The site on this target, a PsbP C-terminal domain-containing protein from Flavobacteriaceae, poses a problem of mixed chemistry. Aliphatic and aromatic side chains lie among asparagines and glutamines, so a binder must cover nonpolar surface without stranding polar groups. The starting design is a 73-residue minibinder that presents two helices.

Target sequence: MKIKLLLISLIIFQFASCQSNKKSNIKEINKNGYIISYPSNLKSDESGKHGSEFLLFTEKTDSTDNFSENINLIIQNLETLNLDLNKFVEITENQIKANGNLISSERIKNNTSEFQKIIYSVPLNNFDLKFIQYDFVVNNKAYILTFTAKENEFDTYSFEMEKIMKTFKIE

Starting binder: MEEEEIKEIKAILLYLIQEFIRNILYILVIGAGLDEDDIKEIRKKFSKSVPKVLDKVVDKIKDDLKKKDKEKE

Modelled complex:
Amino acid sequence: MKIKLLLISLIIFQFASCQSNKKSNIKEINKNGYIISYPSNLKSDESGKHGSEFLLFTEKTDSTDNFSENINLIIQNLETLNLDLNKFVEITENQIKANGNLISSERIKNNTSEFQKIIYSVPLNNFDLKFIQYDFVVNNKAYILTFTAKENEFDTYSFEMEKIMKTFKIE
Amino acid sequence: MEEEEIKEIKAILLYLIQEFIRNILYILVIGAGLDEDDIKEIRKKFSKSVPKVLDKVVDKIKDDLKKKDKEKE
């Protein structure tokens, strides 16, 4: 009777350890009044190079993958211009139309946020880039959250990358 | 709106547009490892549009100010 209880206890203990090791590998960036959650298989760069708050990116895994798909955040101070979201989106859409192809632009408003979702492409000589961009204007700052991929890889990544983008919150 | 205020607004908008272009070029360098010729090409493409974009945005700001003046009356 004691030996059977010991063996049962050992088995239960191993199952509990296995369950705790199945945790989703989710990391969080929480700073400067924003929060985003991302899976640990993406690399992050929070160094602030070139004015980017962060870069979340894939690794190039083989010789045919010559682009690291990425999500980046840029914050721009608007206090000197007092631009609202409508005016900021007008600037963005005009720049896109001048340099590429505006595919869609949609205002999304829910209980906690209002932003513009913009999908666009930019042709280059050797390949085309495709983007999903979320523009927020809050407290006289523009938050520009952008997923970037080569056009031929966009559909491979866009669903999962947009799930990450949808976790972005401004407090 | 005075001409000097319009020049100041243009200068600030130009800075914002150029900062956005610079950040996109940096992300493309990291993401794609573009060589100097590719980076020059992309920079030229984006930069050619800047005056046109700037003029359109300034015209929209002027129009919005006219609407606000009418609404005050």

Every structure and effect described here comes from computational prediction, not measurement. Each candidate alters the incumbent, the best binder so far.

## Candidate 1: position 57

With leucine in place of Val57, in the binder's second helix, predicted affinity increases. Valine touches the target's Ile91; the longer leucine also reaches Asn94, which may fill the gap between helices better. Binder Lys60 gains a salt bridge to target Glu90, while binder Glu41 loses its hydrogen bond to target Asn125. The change is kept.

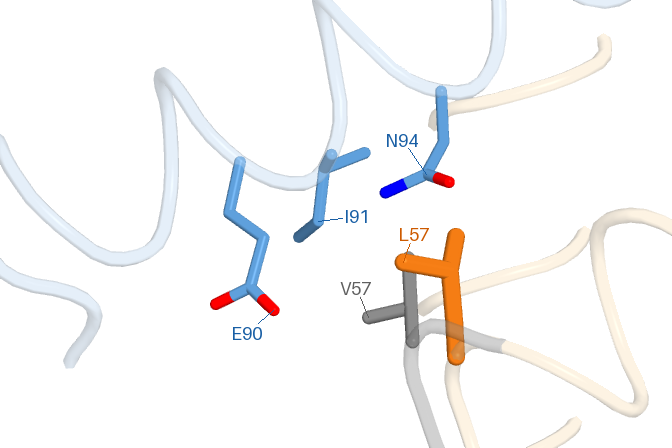
Leucine in place of Val57 near target Glu90, Ile91 and Asn94, with the old side chain gray, the new one orange and target residues blue. In every panel, a dashed line is a polar contact in that particular model; the text goes by what most predictions agree on, which may be fewer bonds.

## Candidate 2: position 23

When glycine is introduced in place of Asn23, in the first helix, the modelled complex is weaker. Asparagine rests against the target's Ile74, whereas the variant cannot be placed reliably. Glycine removes that side chain and may also loosen the helix. Asn23 stays.

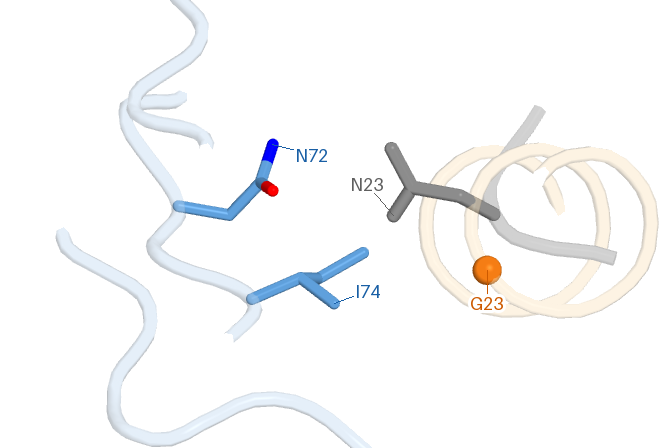
Glycine in place of Asn23, with target Asn72 and Ile74.

## Candidate 3: position 19

Histidine in place of Glu19, in the first helix, signals a possible loss of predicted affinity. Glutamate only grazes the target's Gln76, and the variant has no dependable binding geometry. So light a contact does not explain the loss. Glu19 stays.

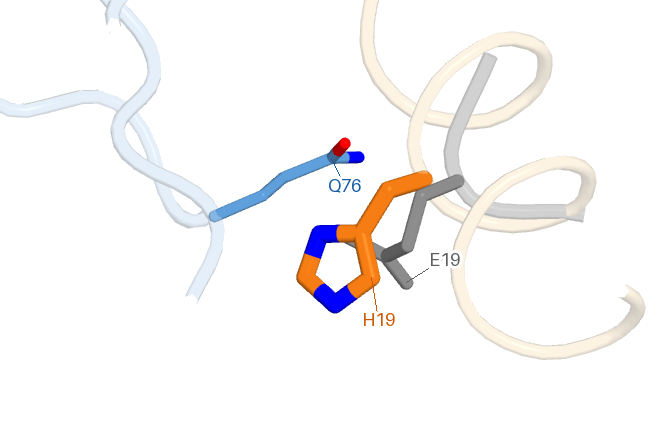
Histidine in place of Glu19, with target Gln76.

## Candidate 4: positions 20 and 42

Given leucine in place of both Phe20 and Ile42, predicted binding drops steeply. In the incumbent, Phe20 of the first helix meets the target's Gln95 and Ile96, and Ile42 of the second meets Leu124. The variant's placement is uncertain, and this pair alone cannot show which change is responsible. Neither is kept.

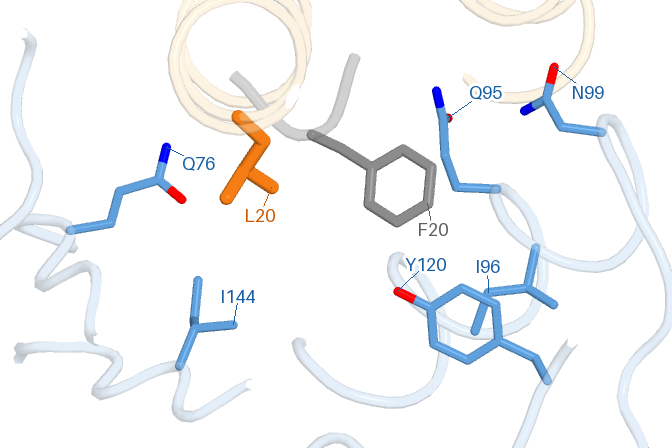
Leucine in place of Phe20, with target residues including Gln95, Ile96 and Tyr120.

## Candidate 5: position 31

With alanine in place of Gly31, computed affinity comes out ahead of the incumbent's. This residue, late in the first helix, retains its backbone hydrogen bond to the target's Ser68 and now touches Phe67. The added methyl group plausibly supplies nonpolar contact while steadying the helix. A close approach of like charges, binder Asp64 and target Glu90, also disappears. Alanine is adopted.

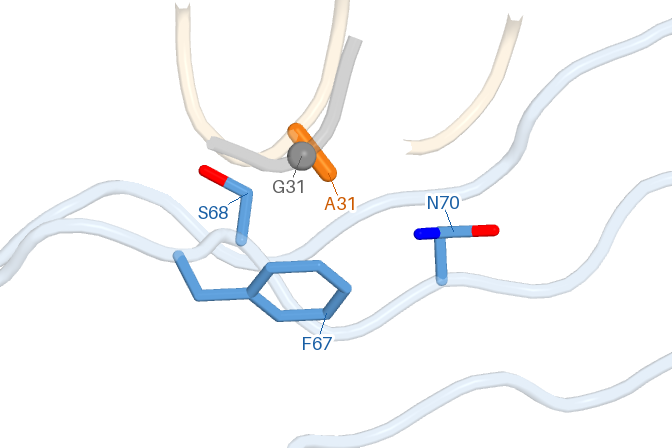
Alanine in place of Gly31, with target Phe67, Ser68 and Asn70.

## Candidate 6: position 13

In the modelled complex, the variant with lysine in place of Leu13 binds far less favorably. Leucine, in the first helix, lies against the target's Leu81; with lysine, no convincing arrangement emerges. The likely cost is a charge pressed into nonpolar surroundings. Leu13 stays.

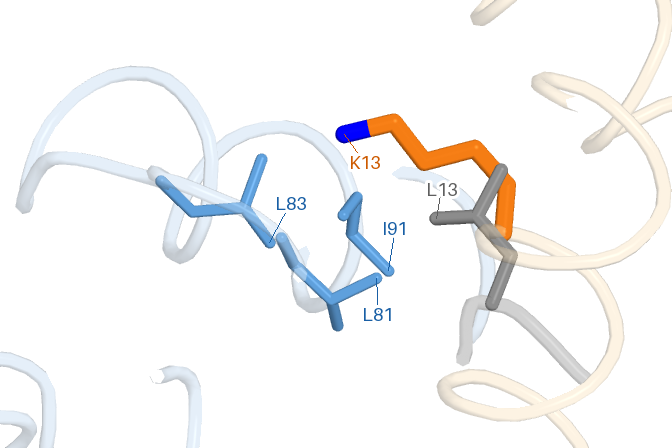
Lysine in place of Leu13, with target Leu81, Leu83 and Ile91.

## Candidate 7: position 16

With isoleucine in place of Leu16, in the first helix, predicted affinity roughly matches the incumbent's. The side chain keeps the target's Leu78 and trades Gln76 for Ile91, while binder Ile30 loses touch with target His50. The isomers seem to offer comparable packing here, and leucine remains.

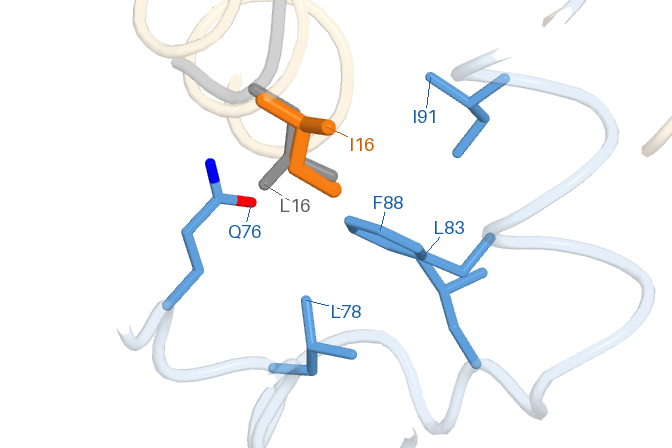
Isoleucine in place of Leu16, with target residues including Gln76, Leu78 and Ile91.

## Candidate 8: position 20

When leucine is introduced alone in place of Phe20, the predicted complex is much weaker. The ring's fit against the target's Gln95 and Ile96 gives way to an unreliable placement. Leucine is hydrophobic too, so the ring's size and flat shape probably matter. This change could by itself account for candidate 4. Phe20 stays.

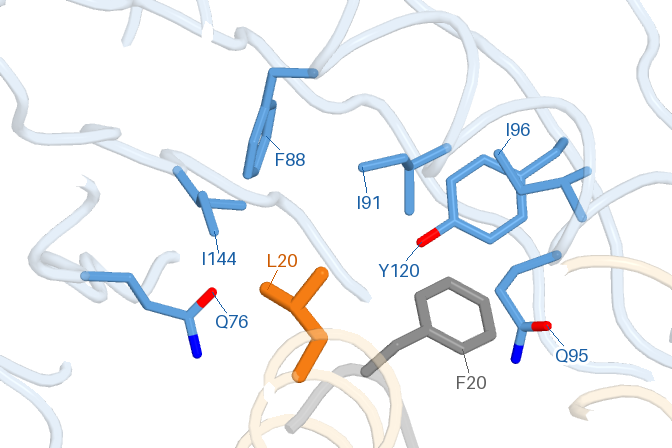
Leucine in place of Phe20, with target residues including Gln95, Ile96 and Tyr120.

## Candidate 9: position 12

Glycine in place of Ile12, in the first helix, points to a possible gain in predicted affinity. Isoleucine presses against the target's Thr80 and Leu81, which glycine merely brushes, and binder Ile27 now reaches target Asn70. Removing bulk may let the helix settle differently, though the contacts do not establish this. Glycine is carried forward.

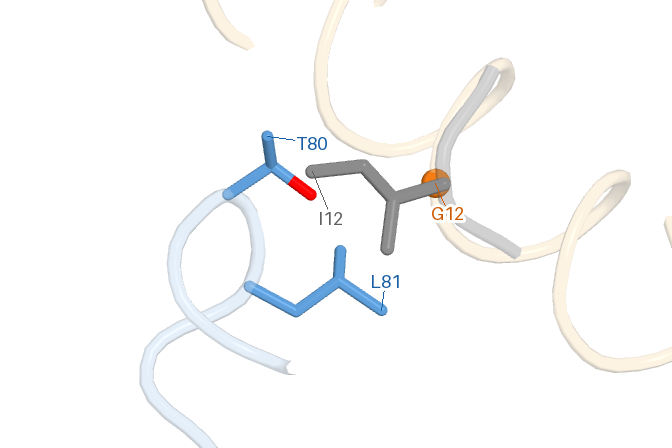
Glycine in place of Ile12, with target Thr80 and Leu81.

## Candidate 10: position 26

Given serine in place of Tyr26, in the first helix, predicted binding rises. Both side chains touch the target's His50, so the contacts leave the gain unexplained. A small polar residue may simply fit beside this loop more easily. Serine is kept.

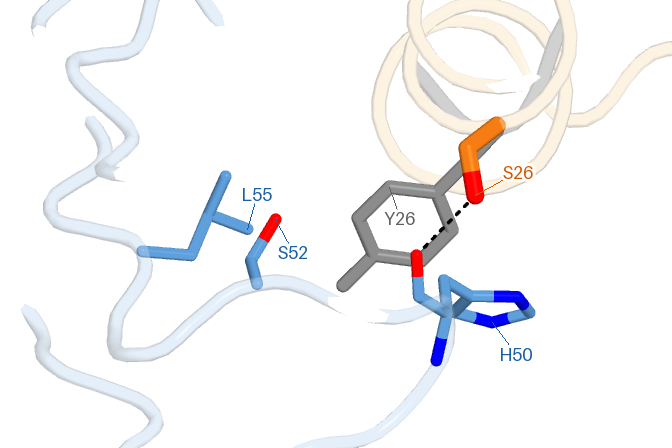
Serine in place of Tyr26, with target His50, Ser52 and Leu55.

## Candidate 11: position 23

With glutamine in place of Asn23, computed affinity falls behind. In the incumbent, asparagine touches the target's Ile74 and hydrogen-bonds to Asn72; glutamine retains only the Ile74 contact. Amid gains and losses elsewhere, binder Arg22 gives up its hydrogen bond to the backbone of target His50. Together with the glycine result, this suggests a need for an amide at just the right reach. Asn23 stays.

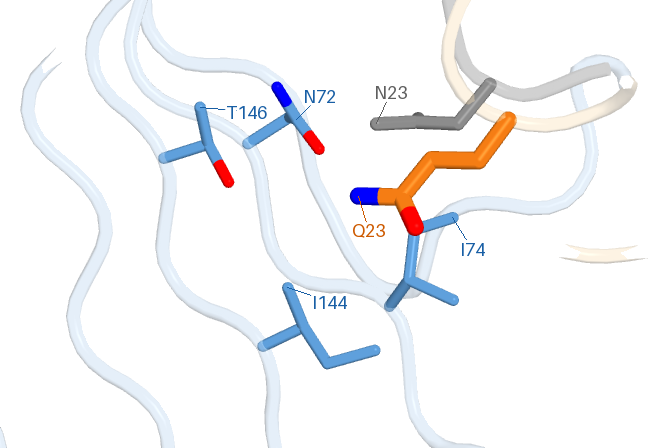
Glutamine in place of Asn23, with target residues including Asn72 and Ile74.

## Candidate 12: position 34

In the model, the variant with glutamine in place of Leu34 binds about as favorably as the incumbent. Leucine, in the loop between the binder's helices, has no consistent partner, and glutamine only skims the target's Phe127. Such a peripheral position apparently tolerates either polarity. Leucine remains.

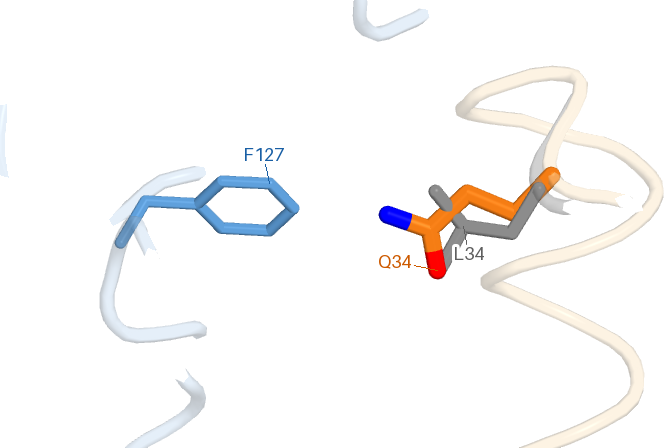
Glutamine in place of Leu34, with target Phe127.

## Candidate 13: position 30

With valine in place of Ile30, in the first helix, predicted affinity is essentially unchanged. Both branched side chains meet the target's His50 and Leu55, so the extra carbon seems dispensable. Isoleucine remains.

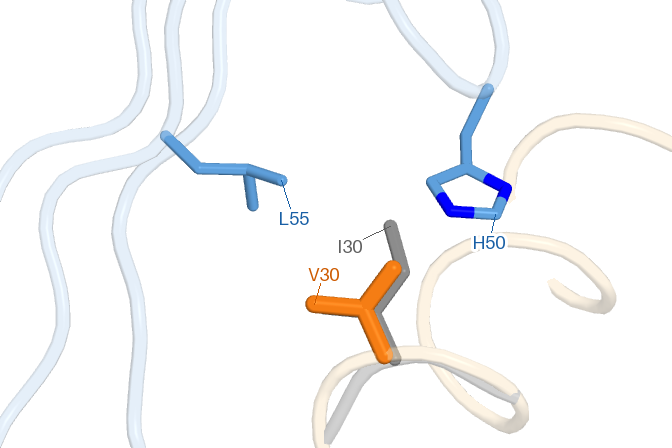
Valine in place of Ile30, with target His50 and Leu55.

## Candidate 14: positions 17, 39 and 46

When leucine is introduced in place of each of Ile17, Ile39 and Phe46, the modelled complex is tighter. In the first helix, Leu17 preserves contact with the target's Gln95 and adds a hydrogen bond to it through the backbone. In the second, position 39 still has no regular partner, while Leu46 keeps target Asn99 and exchanges Val122 for Leu124. Binder Ala32 and Leu34 gain target Phe127, although binder Leu28 leaves target Leu124 and Leu129. No single change can be credited, and all three are kept.

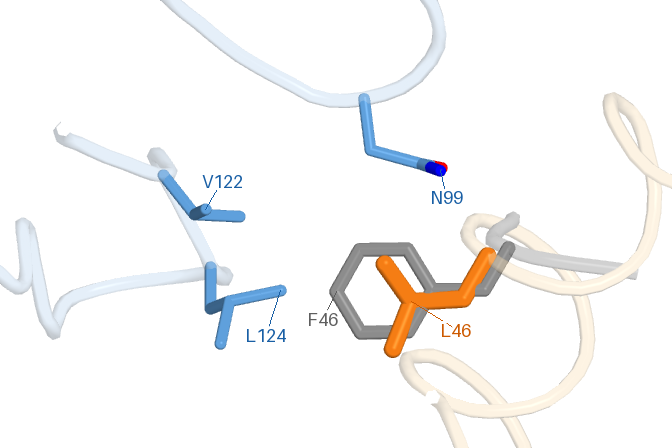
Leucine in place of Phe46, with target Asn99, Val122 and Leu124.

## Candidate 15: positions 16 and 21

Isoleucine in place of Leu16, with valine in place of Ile21, signals a possible gain in predicted affinity. Position 16 keeps the target's Leu78 and trades Leu81 for Phe88 and Ile91. Position 21, also in the first helix and previously without a steady partner, now grazes target Gln95. Binder Ile24 gains target Phe131, while binder Asp64 loses its salt bridge to target Lys87. Isoleucine alone made little difference earlier, so the gain may depend on valine or on the intervening changes. Both are kept.

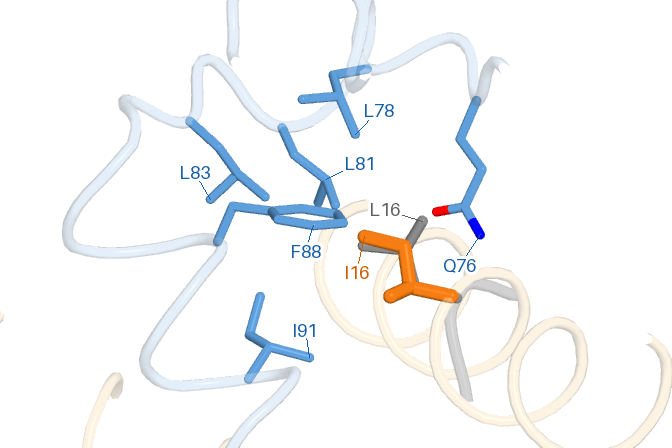
Isoleucine in place of Leu16, with target residues including Leu78, Phe88 and Ile91.

## What the site asks for

Candidate 15 is the best design overall, predicted to bind far better than the start and with a confidently modelled interface.

Final binder: MEEEEIKEIKAGLLYILQEFVRNILSILVIAAGLDEDDLKEIRKKLSKSVPKVLDKLVDKIKDDLKKKDKEKE

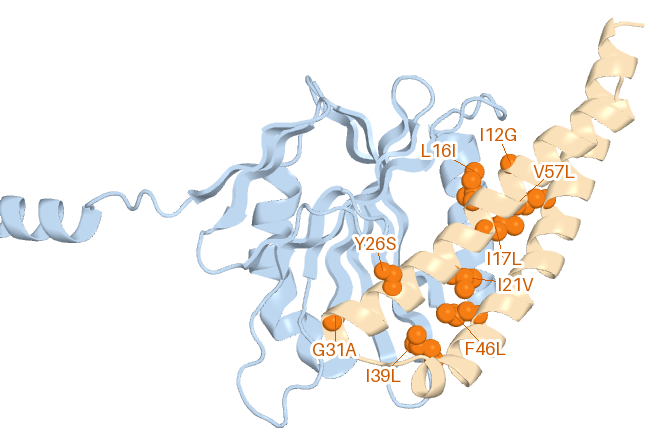
The final complex, target pale blue and binder pale orange, with side chains that differ from the start as orange spheres.

The predictions favor a first helix built around Phe20, whose ring meets the target's Gln95, Ile96, Asn99 and Tyr120. Aliphatic residues at binder positions 13, 16 and 57 converge on target Ile91. Binder Asn23 supplies a short amide for target Asn72, and Glu19 is preferred to histidine beside target Gln76. Small residues are favored elsewhere: glycine at 12, serine at 26 by the target's His50 loop, and alanine at 31 against its Phe67. The second helix adds nonpolar contact with target Leu124 through Ile42 and Leu46, and a salt bridge from Lys60 to target Glu90.

Binder positions 30 and 34 allow some latitude. The predictions argue against lysine at 13, against shrinking Phe20 to leucine, and against removing or lengthening the side chain of Asn23.